Engineer: The target is a DUF1499 domain-containing protein from Gemmatimonadota: MIEESRRGSPDSGRPHVVDTRKPFGPEGRTYAAPFAAVWDLLDAEIRGRRNWELVHADEERGLFTVTCRCFMPPGTDDLSVWVCLDEDGLTRVDLRSSARGGRRDFGANQRRVHSIIRALDEALGTGNRVRR

The starting minibinder is: MEVEEEIVDAEELLEILKEAHKYVKKKGLKAQVTIIPLDEEEGEEEEYTQILTAEELEEVIEQLEAEIEDGEIEPDAEYKLKLVPVP

Modelled complex:
Amino acid sequence: MIEESRRGSPDSGRPHVVDTRKPFGPEGRTYAAPFAAVWDLLDAEIRGRRNWELVHADEERGLFTVTCRCFMPPGTDDLSVWVCLDEDGLTRVDLRSSARGGRRDFGANQRRVHSIIRALDEALGTGNRVRR
Amino acid sequence: MEVEEEIVDAEELLEILKEAHKYVKKKGLKAQVTIIPLDEEEGEEEEYTQILTAEELEEVIEQLEAEIEDGEIEPDAEYKLKLVPVP
């Protein structure tokens, strides 16, 4: 537990939490692609990663809940992926990846978020646009 | 088998850990391993150091392999490595 958390401070900037919805976090992605296309792509990517386990896929809420293993230090992290349509009908993807128990993650959560975003950007091609 | 302090990329790290695994398993030893990503905040060296049984080292190797395969770790990402077999 971090002292800032007791004062109600946001958890942004903590080494064990990466959240694209926070002002200081990495940017999420907006794609000119249908919800179903982005959802199916994420589903396939998540299921294909040996260190990842899909805990729950709630398509109605646009949420994947995933656990991920790290190599050093060995441990389990939690990953949430949100997929939603924005006001313009484009598909927004946001992610939160965090180490359990507040343990230091040695940068793993940031690398994880970047790796899945890269996979989406590559698969969707010219749909790699930040907000129009 | 001992690594005092080397800078290695992720692929070299994987190979060294595999060799260390074979060695410590054969000798009935553990591996004291320090792995520090060069692009991360420098903390206490102890935070990056673990004493691993042969079985735990095998799990670390498998997880590192998957992270490279999945693009979470670039093959040319660099680490400072120390490795000492211990009883």

All structures and binding outcomes here are computed, not measured experimentally.

The first mutation is E41P, in a binder loop. Glu41 makes a backbone hydrogen bond with target Arg104. What happens?

Analyst: Computed binding is essentially unchanged, so the starting design remains the baseline. Pro41 has no lasting contact, which suggests that bond is dispensable.

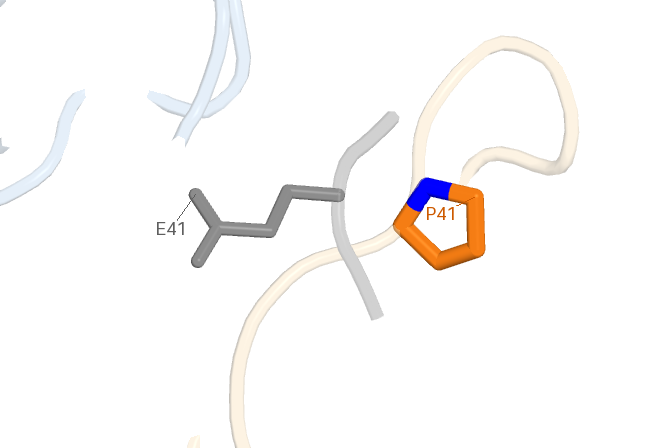
E41P, with the old side chain gray and the new orange; target residues, otherwise blue, are too distant to appear. In every panel, a dashed line is a polar contact in that particular model; the description keeps to bonds found in a majority of the models.

Engineer: What about Q63L/A66I/E69S, in helix 2? Gln63 hydrogen-bonds to target Asn51 and lies against Arg69, Cys70 and Phe71. Ala66 touches target Arg50, with which Glu69 forms a salt bridge.

Analyst: The modelled interaction gets weaker. Ile66 touches target Arg50 and Asn51, Leu63 keeps only Arg69 and Phe71, and Ser69 hydrogen-bonds to Arg50. Hydrogen bonds to target Arg49 and Trp52 also disappear, so lost polar contacts may be responsible.

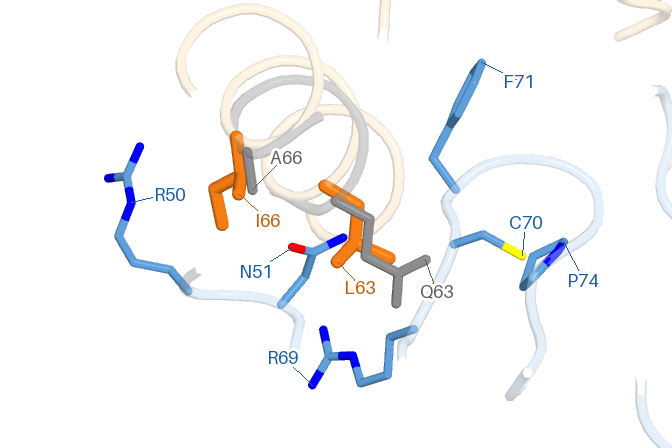
Q63L/A66I near target Arg50, Asn51, Arg69 and Phe71.

Engineer: And Q63Y/A66P/G71F? Besides those helix positions, it changes loop residue Gly71, which grazes target Ser115 and Arg118.

Analyst: It comes out far behind in the prediction, with no reliable binding arrangement. Proline may disrupt the helix, or the aromatic rings may crowd the interface.

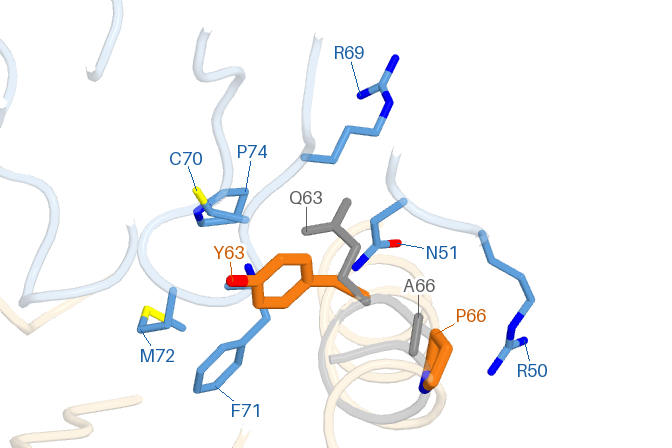
Q63Y/A66P overlaid on the baseline pose, near target Arg50, Asn51 and Phe71.

Engineer: How does Q50L/V60I/D70F fare? Gln50, on strand 3, touches target Met72 and Pro73. In helix 2, Val60 touches target Met72, while Asp70 meets target Arg49 with a backbone hydrogen bond.

Analyst: Computed binding goes down sharply, and the binder's placement is uncertain. Replacing a small acid with a bulky ring beside arginine may hurt, though no mutation is isolated.

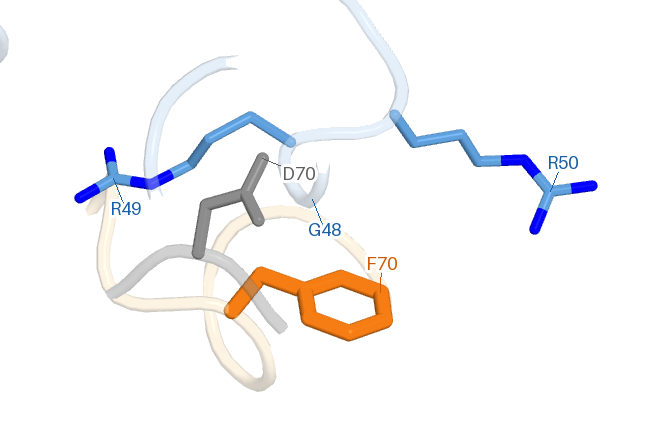
D70F beside target Gly48, Arg49 and Arg50.

Engineer: Next is E67D/D70L/E72F. Glu67, in helix 2, touches target Phe71 and hydrogen-bonds to its backbone. Loop residue Glu72 hydrogen-bonds to target Trp52 and pairs with Arg112.

Analyst: The calculation strongly disfavors it and gives no dependable pose. Shortening one acid and making the others hydrophobic probably breaks up the polar network.

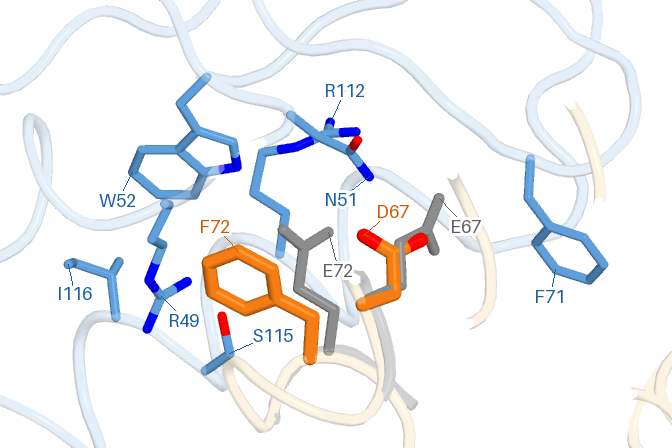
E67D/E72F overlaid on the baseline pose, near target Trp52, Phe71 and Arg112.

Engineer: What about I36T/E45P/D70N? Asp70 contacts target Arg49, while Ile36 in strand 2 and Glu45 in a loop have no persistent partners.

Analyst: This design is expected to be a stronger binder and becomes the baseline. Asn70 retains target Arg49 and adds a hydrogen bond to Asn51. Binder Pro37 now meets target Met72 and Phe106, replacing contacts from binder Gln50 and Glu40, and Glu46 takes over target Arg104 from Glu47. The new amide plausibly helps, but Thr36 and Pro45, still without partners, could contribute by reshaping the binder.

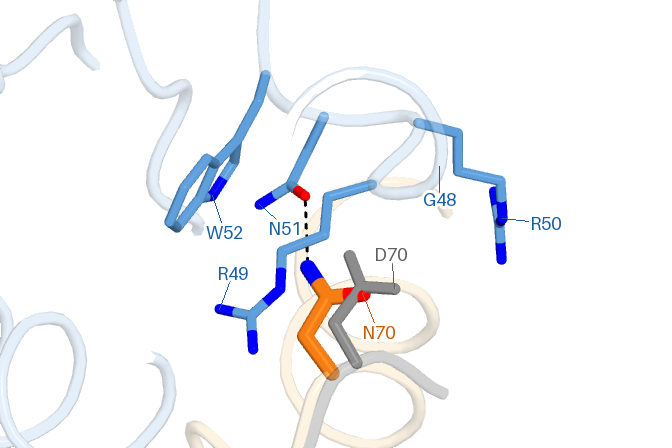
D70N with target Arg49, Asn51 and Trp52.

Engineer: From there, P37V/Y48M/E72T? Pro37 touches target Met72 and Phe106; Tyr48, on strand 3, covers those plus Pro73 and Pro74. Glu72 engages target Trp52, Arg111 and Arg112.

Analyst: The modelled interaction gets much weaker. Val37 loses target Phe106, Met48 loses target Pro74, and Thr72 only rests against target Arg111. Both thinner packing and the missing salt bridge may matter.

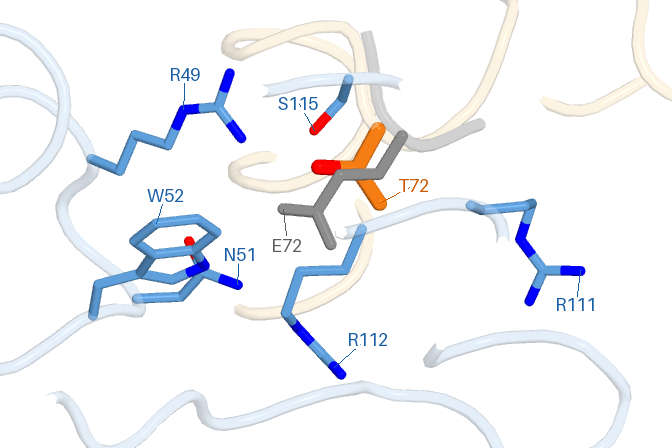
E72T near target Trp52, Arg111 and Arg112.

Engineer: And E4D/I35L/E42D? Ile35, on strand 2, touches target Met72. Glu4 in strand 1 and loop residue Glu42 lack stable contacts.

Analyst: The prediction is about level, so the baseline stays. Leu35 still meets target Met72, Asp42 brushes target Gly13, and binder Glu40 pairs with target Arg14. These conservative mutations seem to preserve the relevant chemistry.

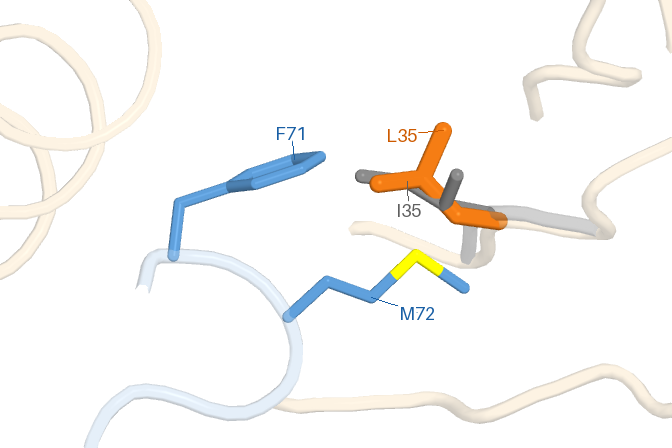
I35L beside target Phe71 and Met72.

Engineer: What does N70H do alone? Asn70 hydrogen-bonds with target Arg49 and Asn51.

Analyst: Computed binding goes down. His70 keeps the bond to target Asn51 and touches Arg49 and Arg50, but the backbone bond to Arg49 is gone. The ring probably fits less well than the compact amide.

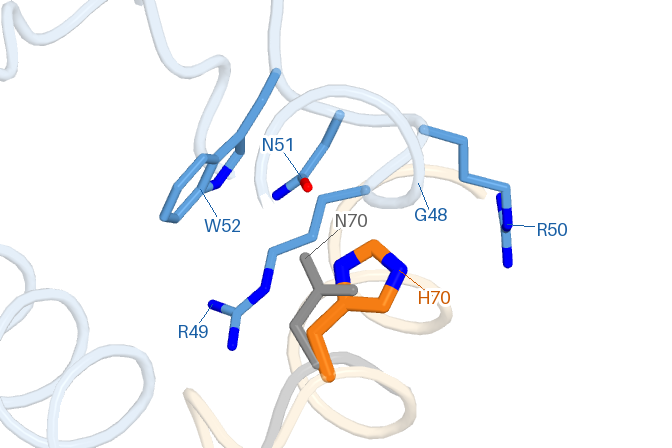
N70H with target Arg49, Arg50 and Asn51.

Engineer: Then G43P/E46D/E59F? In the loop, Gly43 has no regular partner and Glu46 pairs with target Arg104. Glu59, in helix 2, skims target Arg69.

Analyst: It is neither favored nor disfavored by the calculation. Asp46 keeps the salt bridge and Phe59 leans on target Arg69, so added contact apparently need not bring a gain.

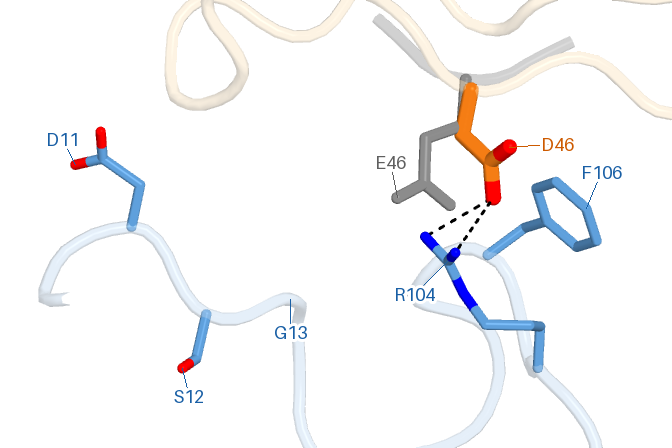
E46D near target Arg104 and Phe106.

Engineer: How about P37R/L64M/A66S? Pro37 sits against target Met72 and Phe106, helix residue Leu64 against target Phe71, and Ala66 against target Arg50 and Asn51.

Analyst: It is expected to be a weaker binder. Met64 retains its contact and Ser66 keeps only Asn51, while Arg37 lands beside target Arg111. Repulsion between these positive charges may explain why the pose shifts and salt bridges to target Arg50 and Arg118 break.

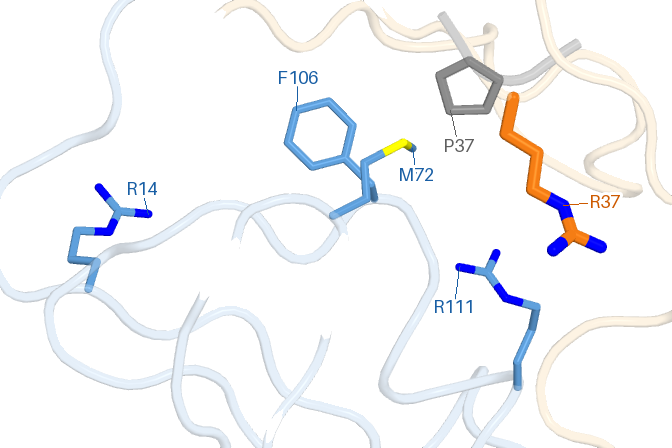
P37R among target Met72, Phe106 and Arg111.

Engineer: And D39L/E62S/E67A? Loop residue Asp39 pairs with target Arg14. In helix 2, Glu62 grazes target Arg50 and Glu67 bonds to the target's Phe71 backbone.

Analyst: Computed binding goes down steeply. Ser62 gains hydrogen bonds to target Arg50 and Asn51, but Leu39 and Ala67 disengage, and binder Asn70 loses its bond to Asn51. Both designs altering Glu67 fare badly, suggesting its reach to the backbone matters, though neither isolates it.

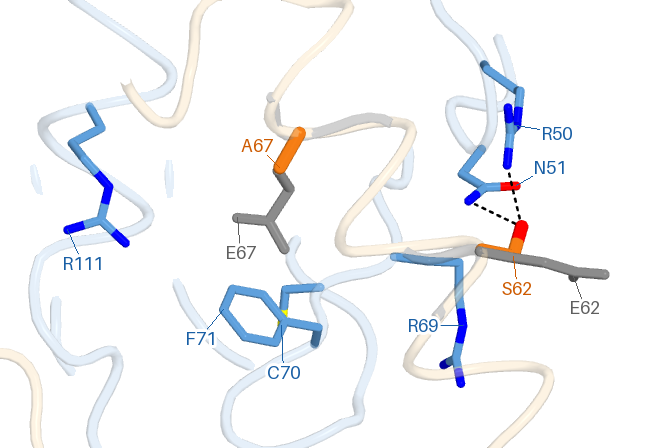
E62S/E67A near target Arg50, Asn51 and Phe71.

Engineer: What of E41P/E47I/A66N? Glu41 now pairs with target Arg14, loop residue Glu47 brushes target Arg104 and Phe106, and Ala66 touches target Arg50 and Asn51.

Analyst: This one falls far behind in the prediction. Asn66 keeps alanine's partners, while Pro41 and Ile47 hardly reach the target. Salt bridges to target Arg14 and Arg50 are lost, but the contacts do not clearly explain so large a drop.

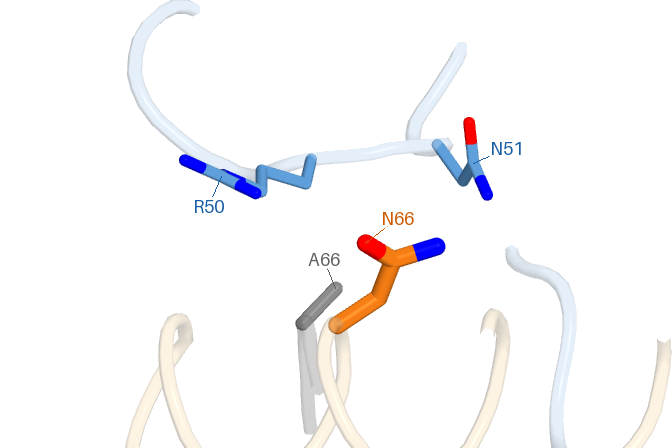
A66N beside target Arg50 and Asn51.

Engineer: What does Q63N do? Gln63 lies against target Arg69, Cys70 and Phe71.

Analyst: The modelled interaction gets stronger, making this the baseline. Asn63 keeps those contacts and adds a hydrogen bond to the target's Cys70 backbone. The shorter side chain probably positions its amide better.

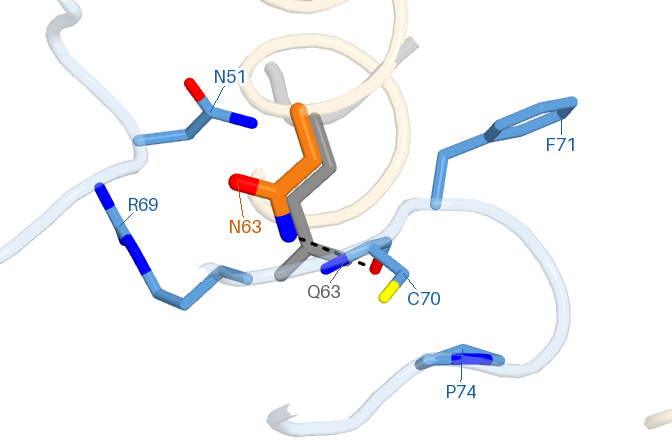
Q63N with target Arg69, Cys70 and Phe71.

Engineer: And I35L alone, where Ile35 touches target Met72?

Analyst: Computed binding holds steady, and the baseline keeps isoleucine. Leu35 makes the same contact, so either hydrophobic shape seems adequate.

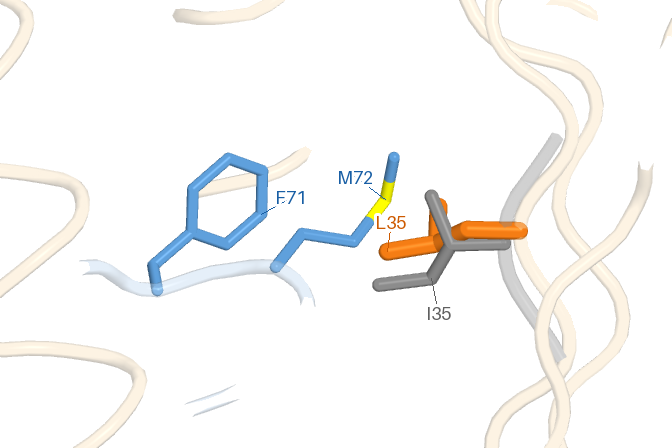
I35L next to target Phe71 and Met72.

Engineer: How about E40D? Loop residue Glu40 forms a salt bridge with target Arg14.

Analyst: The modelled interaction is about the same. Asp40 has no lasting contact, suggesting that this bridge contributes little.

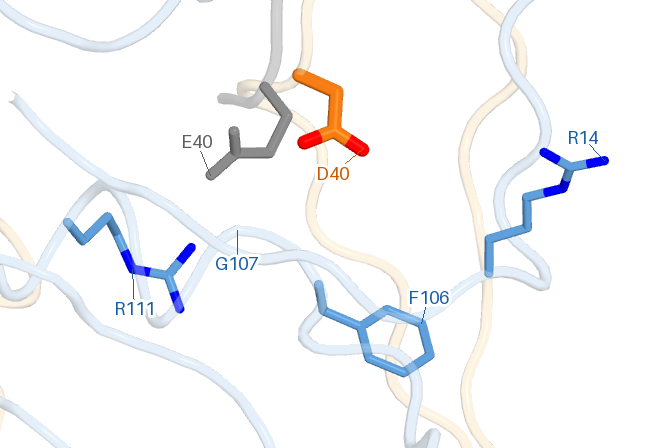
E40D near target Arg14, Phe106 and Arg111.

Engineer: And P37A/E72D/E74T? Pro37 touches target Met72 and Phe106, Glu72 engages target Trp52, Arg111 and Arg112, and loop residue Glu74 pairs with target Arg118.

Analyst: The calculation disfavors it. Ala37 scarcely reaches target Met72, and Thr74 loses the salt bridge. Asp72 trades target Trp52 and Arg112 for Arg49 and Ser115, while binder Asn70 loses its backbone bond to Arg49. The smaller side chains probably cannot span the original contacts.

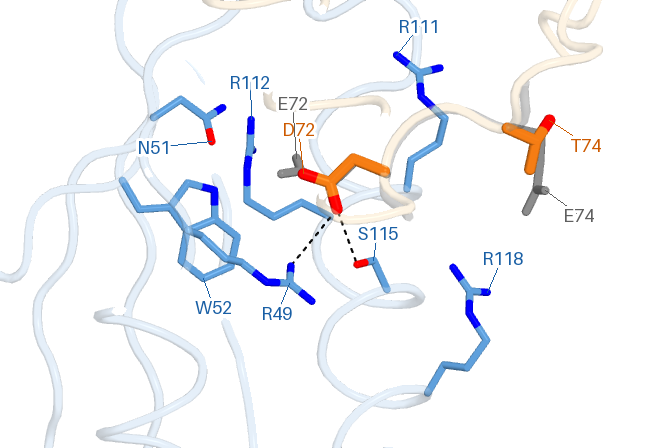
E72D/E74T near target Arg49, Trp52, Arg112 and Arg118.

Engineer: Which design is best overall?

Analyst: The one carrying I36T/E45P/Q63N/D70N, which comes out far ahead of the start in the prediction, with a confidently modelled interface: MEVEEEIVDAEELLEILKEAHKYVKKKGLKAQVTITPLDEEEGEPEEYTQILTAEELEEVIENLEAEIENGEIEPDAEYKLKLVPVP

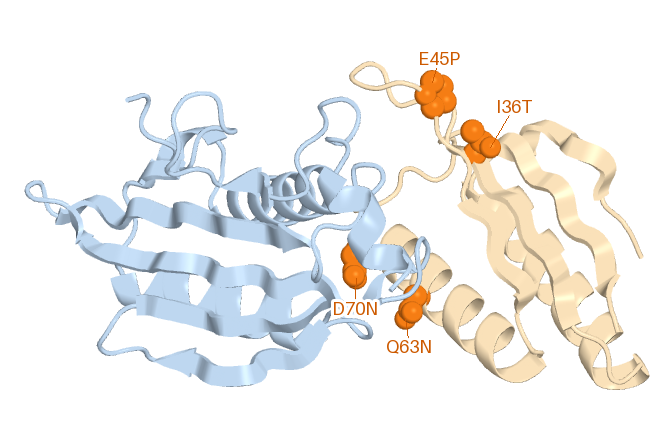
The final complex, with the target pale blue, the binder pale orange and mutated side chains as orange spheres.

Engineer: What does this target want from a binder?

Analyst: The predictions favor hydrophobic cover for target Phe71, Met72, Pro73, Pro74 and Phe106. Binder Leu13, Val60, Leu64, Ile73 and Tyr79 surround Phe71, while Pro37, Tyr48 and either isoleucine or leucine at 35 cover the rest.

Beside that patch, they favor compact amides: Asn63 for the target's Cys70 backbone, and Asn70 for target Arg49 and Asn51. Single mutations support asparagine over glutamine at 63 and over histidine at 70. Combined mutations suggest keeping long acids: Glu67 for the target's Phe71 backbone, Glu72 for target Trp52 and Arg112, and Glu74 for target Arg118.

The calculations argue against large hydrophobic residues at binder position 70, positive charge at 37 and replacing Ala66, although those mutations never appear alone. The salt bridge from binder position 40 appears optional.